# Fitting a nanobody to a helical site on a DUF4939 protein

A tyrosine sits on one helix of the target, beside a leucine and about a turn from an arginine and a lysine, placing aromatic, aliphatic and charged surfaces close together. The target was a DUF4939 domain-containing protein from Austropuccinia psidii MF-1, and the binder was a 114-residue nanobody. Every structure and binding outcome described here was computed, not measured.

Target sequence: MKAPEFFDGTQPFKVRSFIQSCQLIFHNDTVNFSQDRKKVLYATSFLIGRAEKWMEPYLFNLTNQDPRYLLNYWTLFESQLFTLFGDPNEVR

Starting nanobody: QVQLQESGGGLVQAGGSLRLSCAASGSISSIDVMGWYRQAPGKQREFVAISIRQKNFYAGSVKGRFTISRDNAKNTVYLQMNSLEPEDTAVYYCNVDADDDDYWGQGTQVTVSA

Modelled complex:
Amino acid sequence: MKAPEFFDGTQPFKVRSFIQSCQLIFHNDTVNFSQDRKKVLYATSFLIGRAEKWMEPYLFNLTNQDPRYLLNYWTLFESQLFTLFGDPNEVR
Amino acid sequence: QVQLQESGGGLVQAGGSLRLSCAASGSISSIDVMGWYRQAPGKQREFVAISIRQKNFYAGSVKGRFTISRDNAKNTVYLQMNSLEPEDTAVYYCNVDADDDDYWGQGTQVTVSA
Repeated sequence: MKAPEFFDGTQPFKVRSFIQSCQLIFHNDTVNFSQDRKKVLYATSFLIGRAEKWMEPYLFNLTNQDPRYLLNYWTLFESQLFTLFGDPNEVR
Repeated sequence: QVQLQESGGGLVQAGGSLRLSCAASGSISSIDVMGWYRQAPGKQREFVAISIRQKNFYAGSVKGRFTISRDNAKNTVYLQMNSLEPEDTAVYYCNVDADDDDYWGQGTQVTVSA
């Protein structure tokens, strides 16, 4: 199974392919990825540059105490990635 | 179930170095995340360093001075702390995300004297 390419947030057209690569990994290992938190942490391990800097505050508190929702919900992580680094002219 | 054993804390003078270790044992099929947090007296626990699979992240206050590393064969995470400052004084906690659960060590005291 091919791991995702590292994602630096500088090439908006790559957001979709990065997400799709992660999702393929999740679908082929549903036991390990039964929780969205594990999915978000997996994707986070491939972030570099600007994308890494965006994610760092959320990693600041990995306990359930820190709210930010982002680490616990794949759909929110995905939505934020498209919003922050995606192509503003792309509808989906 | 996972048990964590921290070691390596102690008293050191400013400018010195310490290396913390945290070994995970028990029924473990996979470990995704290993890391270090710290809590100074009267303060909230704060992030120090975390290793997620093949990538390491550091708090800004420790970048360049601390290095996290893992030995996956031993399920052990290390924190090499160089150029220690009095503000690094805290209880350091190992944190491991394994088998759908989040585990914490009892903590090891690090004290940096001026």

Numbering runs sequentially along each chain rather than following an antibody scheme. All substitutions were in the nanobody, and each mutant was built on and compared with the current lead, the best design up to that point.

## D97E

Of the starting design and the D97E mutant, the better predicted binder was the mutant, which became the current lead. Asp97 in CDR3 had formed a salt bridge with target Arg37. Glu97 kept the bridge and also packed against the arginine, probably helped by its extra methylene group.

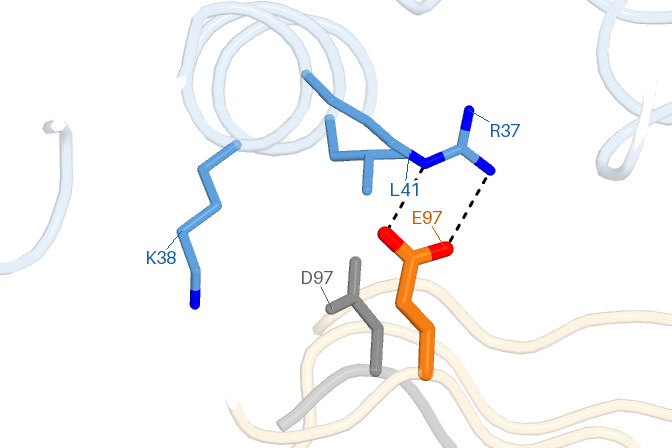
D97E beside Arg37, Lys38 and Leu41, with the old side chain gray, the new one orange and target residues blue. Here and below, any dashes link polar atoms that lie close in one sampled model; a bond that most other predictions lack is treated as absent in the text.

## D102N

The D102N mutant showed better predicted binding and was carried forward. In CDR3, Asp102 had grazed target Thr63, and Asn102 only brushed that residue and Arg37. Elsewhere, nanobody Tyr37 gained a hydrogen bond to the backbone of target Leu59, so the benefit may have been indirect.

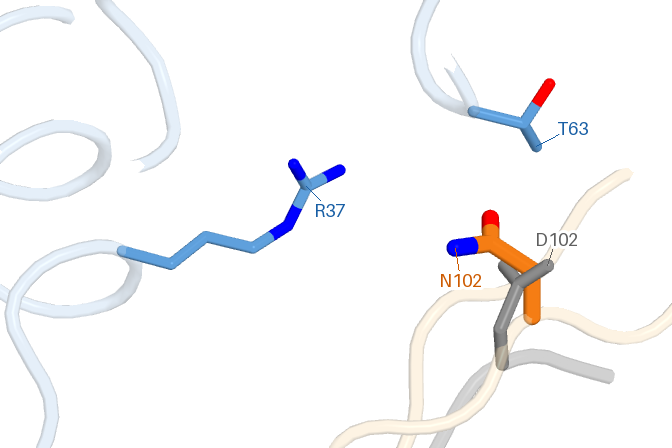
D102N with target Arg37 and Thr63.

## I50N

Versus the current lead, I50N was predicted to bind worse. Ile50 in CDR2 had rested against target Leu59 and Leu62. Asn50 traded that packing for a hydrogen bond to the Leu59 backbone, while nanobody Tyr37 lost its own. A polar amide seemed a poor replacement for hydrocarbon against these leucines.

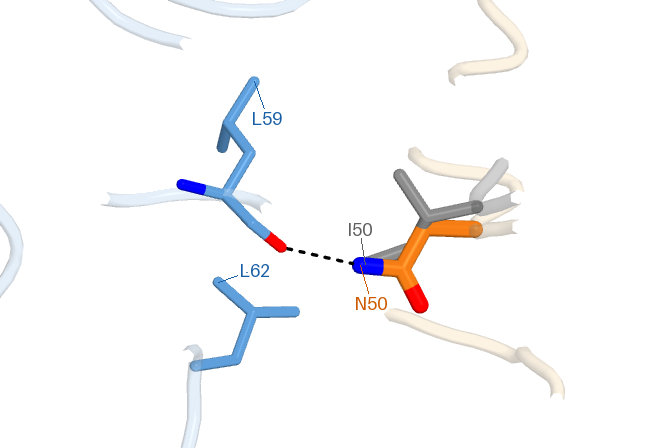
I50N with target Leu59 and Leu62.

## R53F

With R53F, the complex was expected to form about as readily, and the current lead stayed. Arg53 in CDR2 had lain against target Tyr42 and Ser45. Phe53 extended that contact to Lys38 and Leu41, but the broader footprint brought no clear advantage.

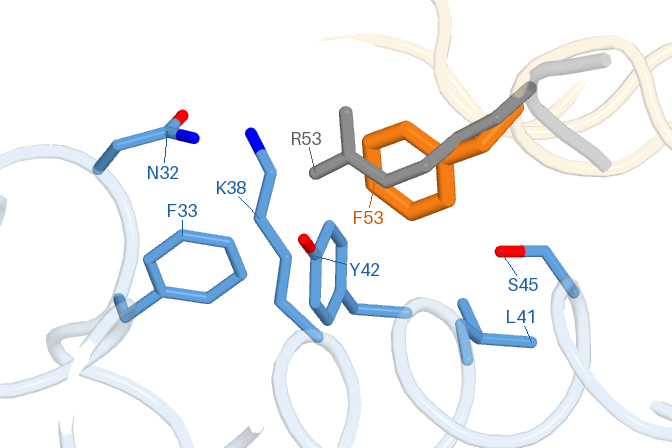
R53F with target Lys38, Leu41, Tyr42 and Ser45.

## I50W

Between the current lead and I50W, the predictions favored the lead by a wide margin. Like isoleucine, Trp50 packed against target Leu59 and Leu62, and it added a hydrogen bond to the Leu59 backbone. These contacts did not explain the loss, although the bulky indole may have been hard to accommodate.

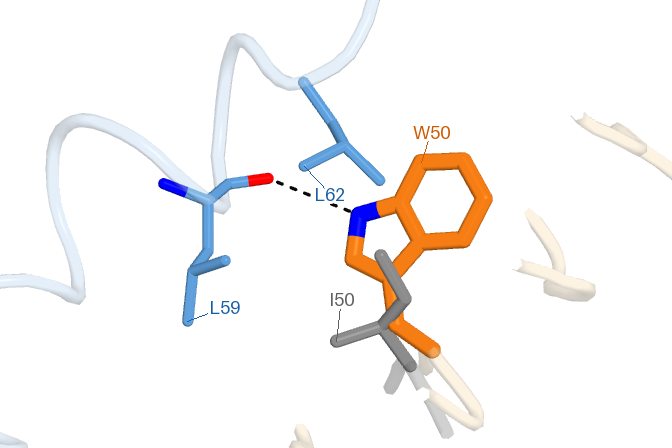
I50W with target Leu59 and Leu62.

## D32Y, R53F and Q54I

The mutant combining D32Y, R53F and Q54I showed better modelled binding and became the current lead. In CDR1, Tyr32 replaced the aspartate's salt bridge to target Lys38 with packing against Lys38 and Leu41. Phe53 covered both of these and Tyr42. In CDR2, where Gln54 had made no lasting contact, Ile54 reached target Phe6, Ser45 and Phe46.

Nanobody Asp99 now formed a salt bridge with Lys38 and a backbone hydrogen bond to target Gln35. The wider nonpolar surface plausibly helped, but this comparison could not apportion the credit.

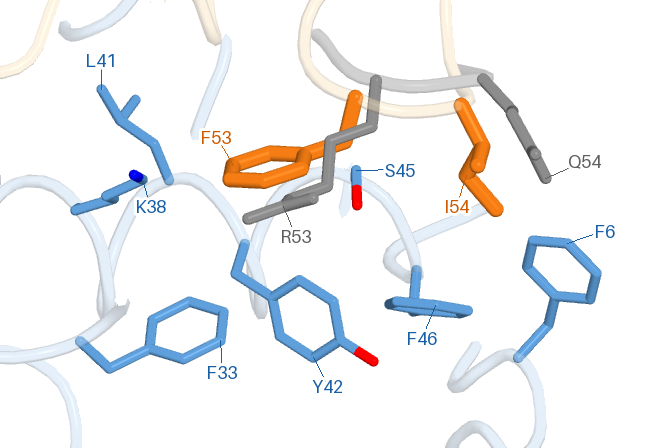
R53F and Q54I with target Phe6, Lys38, Leu41, Tyr42, Ser45 and Phe46.

## F53Y, F57M and Y58D

Against the current lead, the CDR2 combination F53Y, F57M and Y58D was predicted to bind worse. Tyr53 kept target Leu41 and Tyr42 but lost Lys38. Phe57 had touched target Thr44, Glu52 and Leu59, whereas Met57 shifted to Glu56, Leu59 and Phe60. Asp58, like the tyrosine before it, only skimmed Phe60. No single substitution could be blamed.

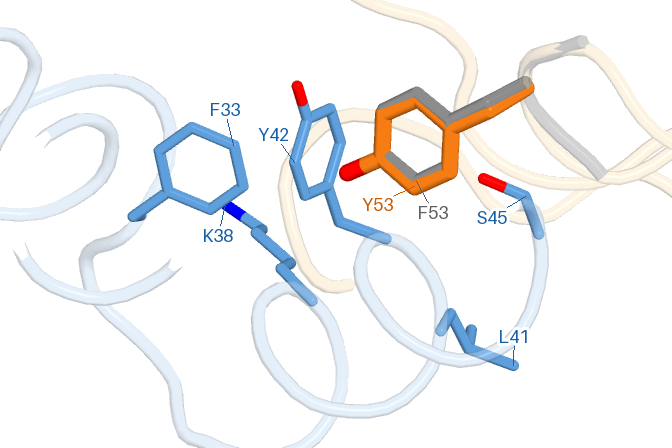
F53Y with target Lys38, Leu41, Tyr42 and Ser45.

## F53R

After F53R, the complex was expected to form far less readily. Arg53 touched target Tyr42 and hydrogen-bonded to Ser45, but gave up Lys38 and Leu41. Nanobody Ile54 also lost target Phe6 and Phe46. Arginine and phenylalanine had been interchangeable earlier, so the ring's value apparently depended on the accompanying substitutions at positions 32 and 54.

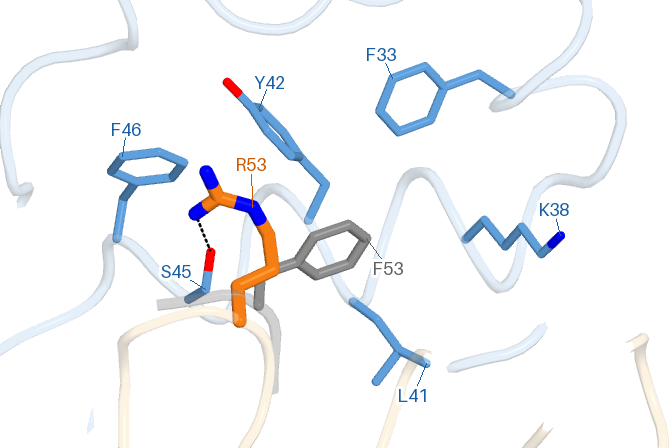
F53R with target Lys38, Leu41, Tyr42, Ser45 and Phe46.

## I52R

Of the current lead and I52R, the better predicted binder was the lead. Ile52 in CDR2 had packed against target Leu41 and Leu59. Arg52 instead hydrogen-bonded to Thr44 and the backbones of Leu41 and Thr44, while nanobody Tyr32 and Ile50 each lost a leucine contact. The new bonds probably could not repay the lost packing and the cost of enclosing a charge.

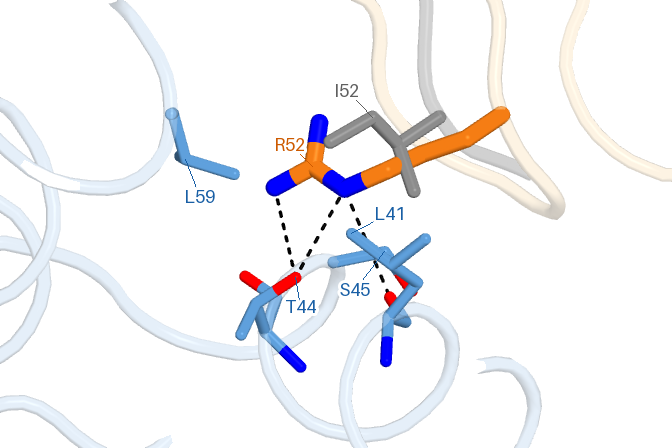
I52R with target Leu41, Thr44, Ser45 and Leu59.

## F53L

The F53L mutant showed much poorer predicted binding. Leu53 touched target Tyr42 and Ser45 but missed Lys38 and Leu41, and nanobody Asp99 lost its links to target Gln35 and Lys38. Hydrophobicity alone seemed insufficient without the reach and flat face of a ring.

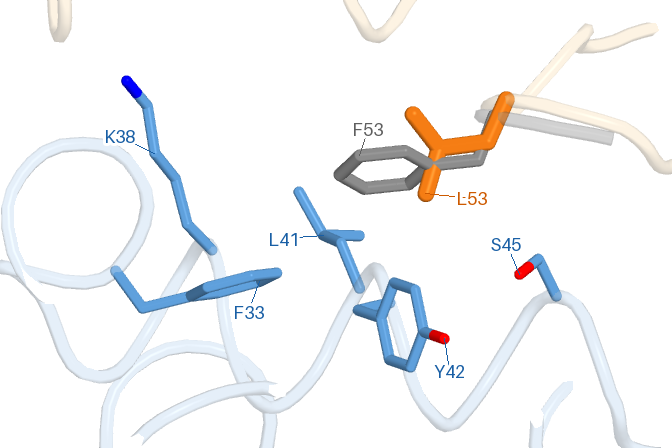
F53L with target Lys38, Leu41, Tyr42 and Ser45.

## I50V, I52K and F57L

Versus the current lead, the mutant carrying I50V, I52K and F57L was predicted to bind far worse. All three original side chains had rested on target Leu59. Shrinking two and charging the third may have undermined that patch, but the mutant could not be placed reliably on the target, leaving its contacts unknown.

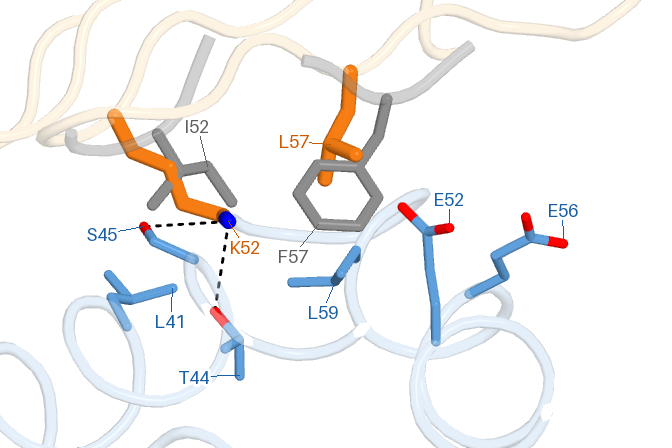
I52K and F57L with target Leu41, Thr44, Glu52 and Leu59.

## Y32D

With Y32D, the complex was expected to form less readily. Asp32 regained its salt bridge to target Lys38 but did not reach Leu41, and nanobody Asp99 lost its bonds to target Gln35 and Lys38. This reversion isolated the contribution of Tyr32, suggesting that a ring served better here, with the neutralizing charge supplied by CDR3.

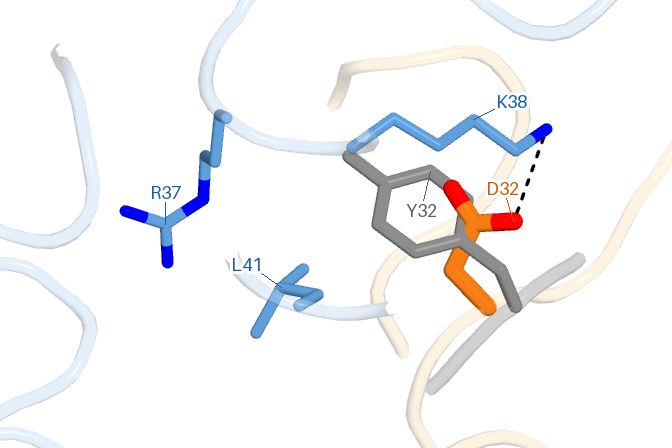
Y32D with target Arg37, Lys38 and Leu41.

## Y32D, F53A and D101N

Between the current lead and the mutant with Y32D, F53A and D101N, the predictions strongly favored the lead. Asp32 again paired with target Lys38, while Ala53 merely grazed Ser45. Position 101 in CDR3 made no stable contact before or after. Removing both rings from Lys38 and Leu41 was the likeliest cause.

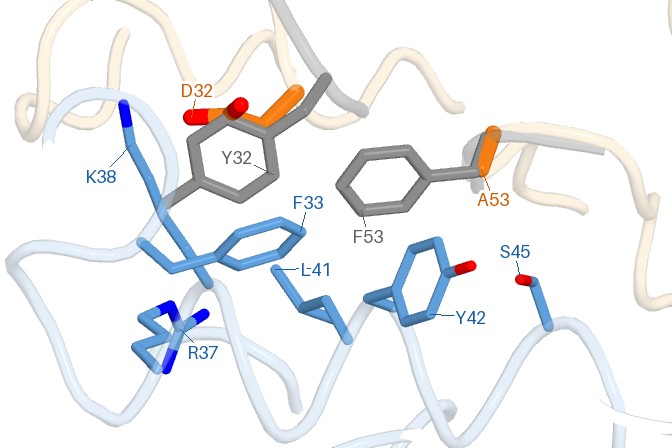
F53A and Y32D with target Lys38, Leu41, Tyr42 and Ser45.

## I52V and D101N

The mutant with I52V and D101N showed essentially unchanged predicted binding and was not retained. Val52 kept target Leu41 but lost Leu59, and Asn101 stayed clear of the target. Position 52 thus appeared to tolerate a smaller nonpolar side chain.

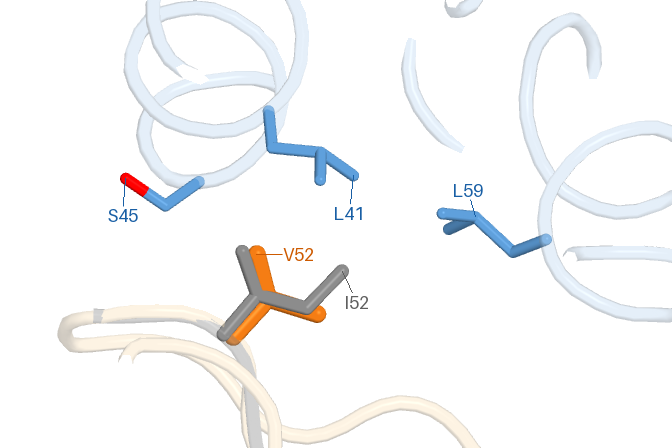
I52V with target Leu41, Ser45 and Leu59.

## I54L

Versus the current lead, I54L was predicted to bind about equally well, and isoleucine stayed. Leu54 made none of the steady contacts that Ile54 had with target Phe6, Ser45 and Phe46, suggesting that this packing contributed little.

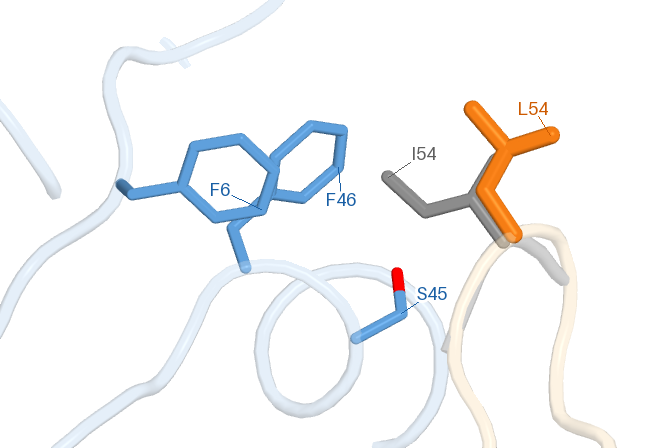
I54L with target Phe6, Ser45 and Phe46.

## Y32F and F57Y

With Y32F and F57Y, the complex was expected to form more readily, and this mutant became the current lead. Phe32 preserved the packing on target Lys38 and Leu41 without a hydroxyl. Tyr57 still lay against target Glu52 and Leu59, but now hydrogen-bonded to the Thr44 backbone. Nanobody Lys55 also gained a hydrogen bond to the backbone of target Leu47. Adding polar bonds while keeping both rings may have helped, though neither substitution was tested alone.

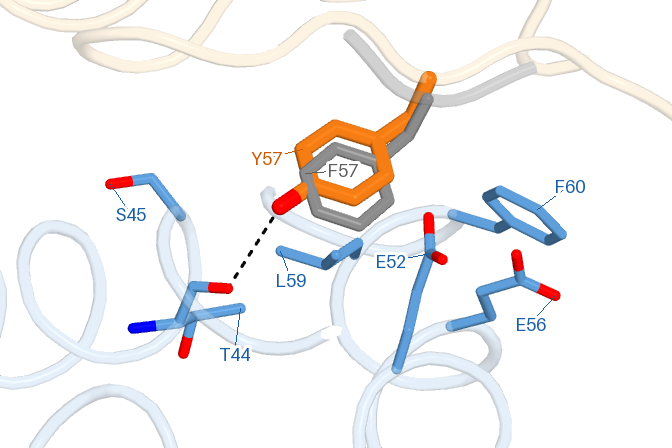
F57Y with target Thr44, Glu52 and Leu59.

## F53P and Y57V

Of the current lead and the mutant with F53P and Y57V, the lead was by far the better predicted binder. Pro53 made no lasting contact, and Val57 retained only target Leu59. Nanobody Ile52 slipped off target Leu41, and Asp99 lost its bonds to target Gln35 and Lys38. Both missing rings probably mattered, and proline may also have distorted CDR2.

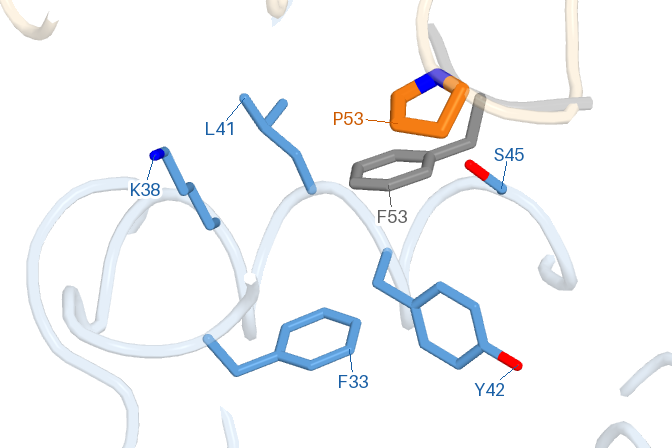
F53P with target Lys38, Leu41, Tyr42 and Ser45.

## The resulting design

The best design overall was the Y32F and F57Y mutant, which differed from the start by D32F, R53F, Q54I, F57Y, D97E and D102N. It was predicted to bind far better than the starting nanobody, although confidence in its modelled interface was only moderate.

Final nanobody: QVQLQESGGGLVQAGGSLRLSCAASGSISSIFVMGWYRQAPGKQREFVAISIFIKNYYAGSVKGRFTISRDNAKNTVYLQMNSLEPEDTAVYYCNVEADDDNYWGQGTQVTVSA

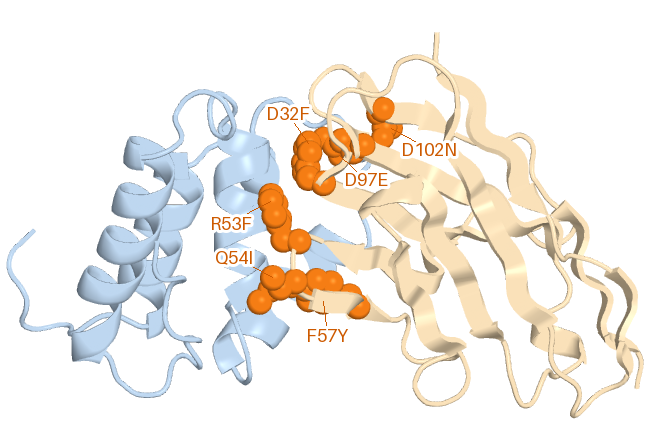
The whole final complex, with the target pale blue, the nanobody pale orange and side chains that differ from the start shown as orange spheres.

## What the target asked of a binder

The predictions favored a nonpolar center bordered by complementary charges. Aromatic rings at nanobody positions 32 and 53, both phenylalanine in the best design, covered target Lys38 and Leu41, with Phe53 extending to Tyr42. Isoleucine at 50 suited target Leu59 and Leu62, and isoleucine or valine at 52 suited Leu41. Tyrosine at 57 combined packing on Leu59 with a hydrogen bond to the Thr44 backbone, while position 54 accepted either isoleucine or leucine.

At the edges, nanobody Glu97, Asp99 and Lys55 paired with target Arg37, Lys38 and Glu52, respectively, and neutral asparagine was preferred to aspartate at 102. Framework Phe47 and Trp104 rested on target Phe60 and Thr63 but were never varied.

The predictions argued against asparagine or tryptophan at 50, arginine at 52, and giving up either ring at 32 or 53 once both were in place. New hydrogen bonds did not compensate when they came at the expense of packing against the target's leucines.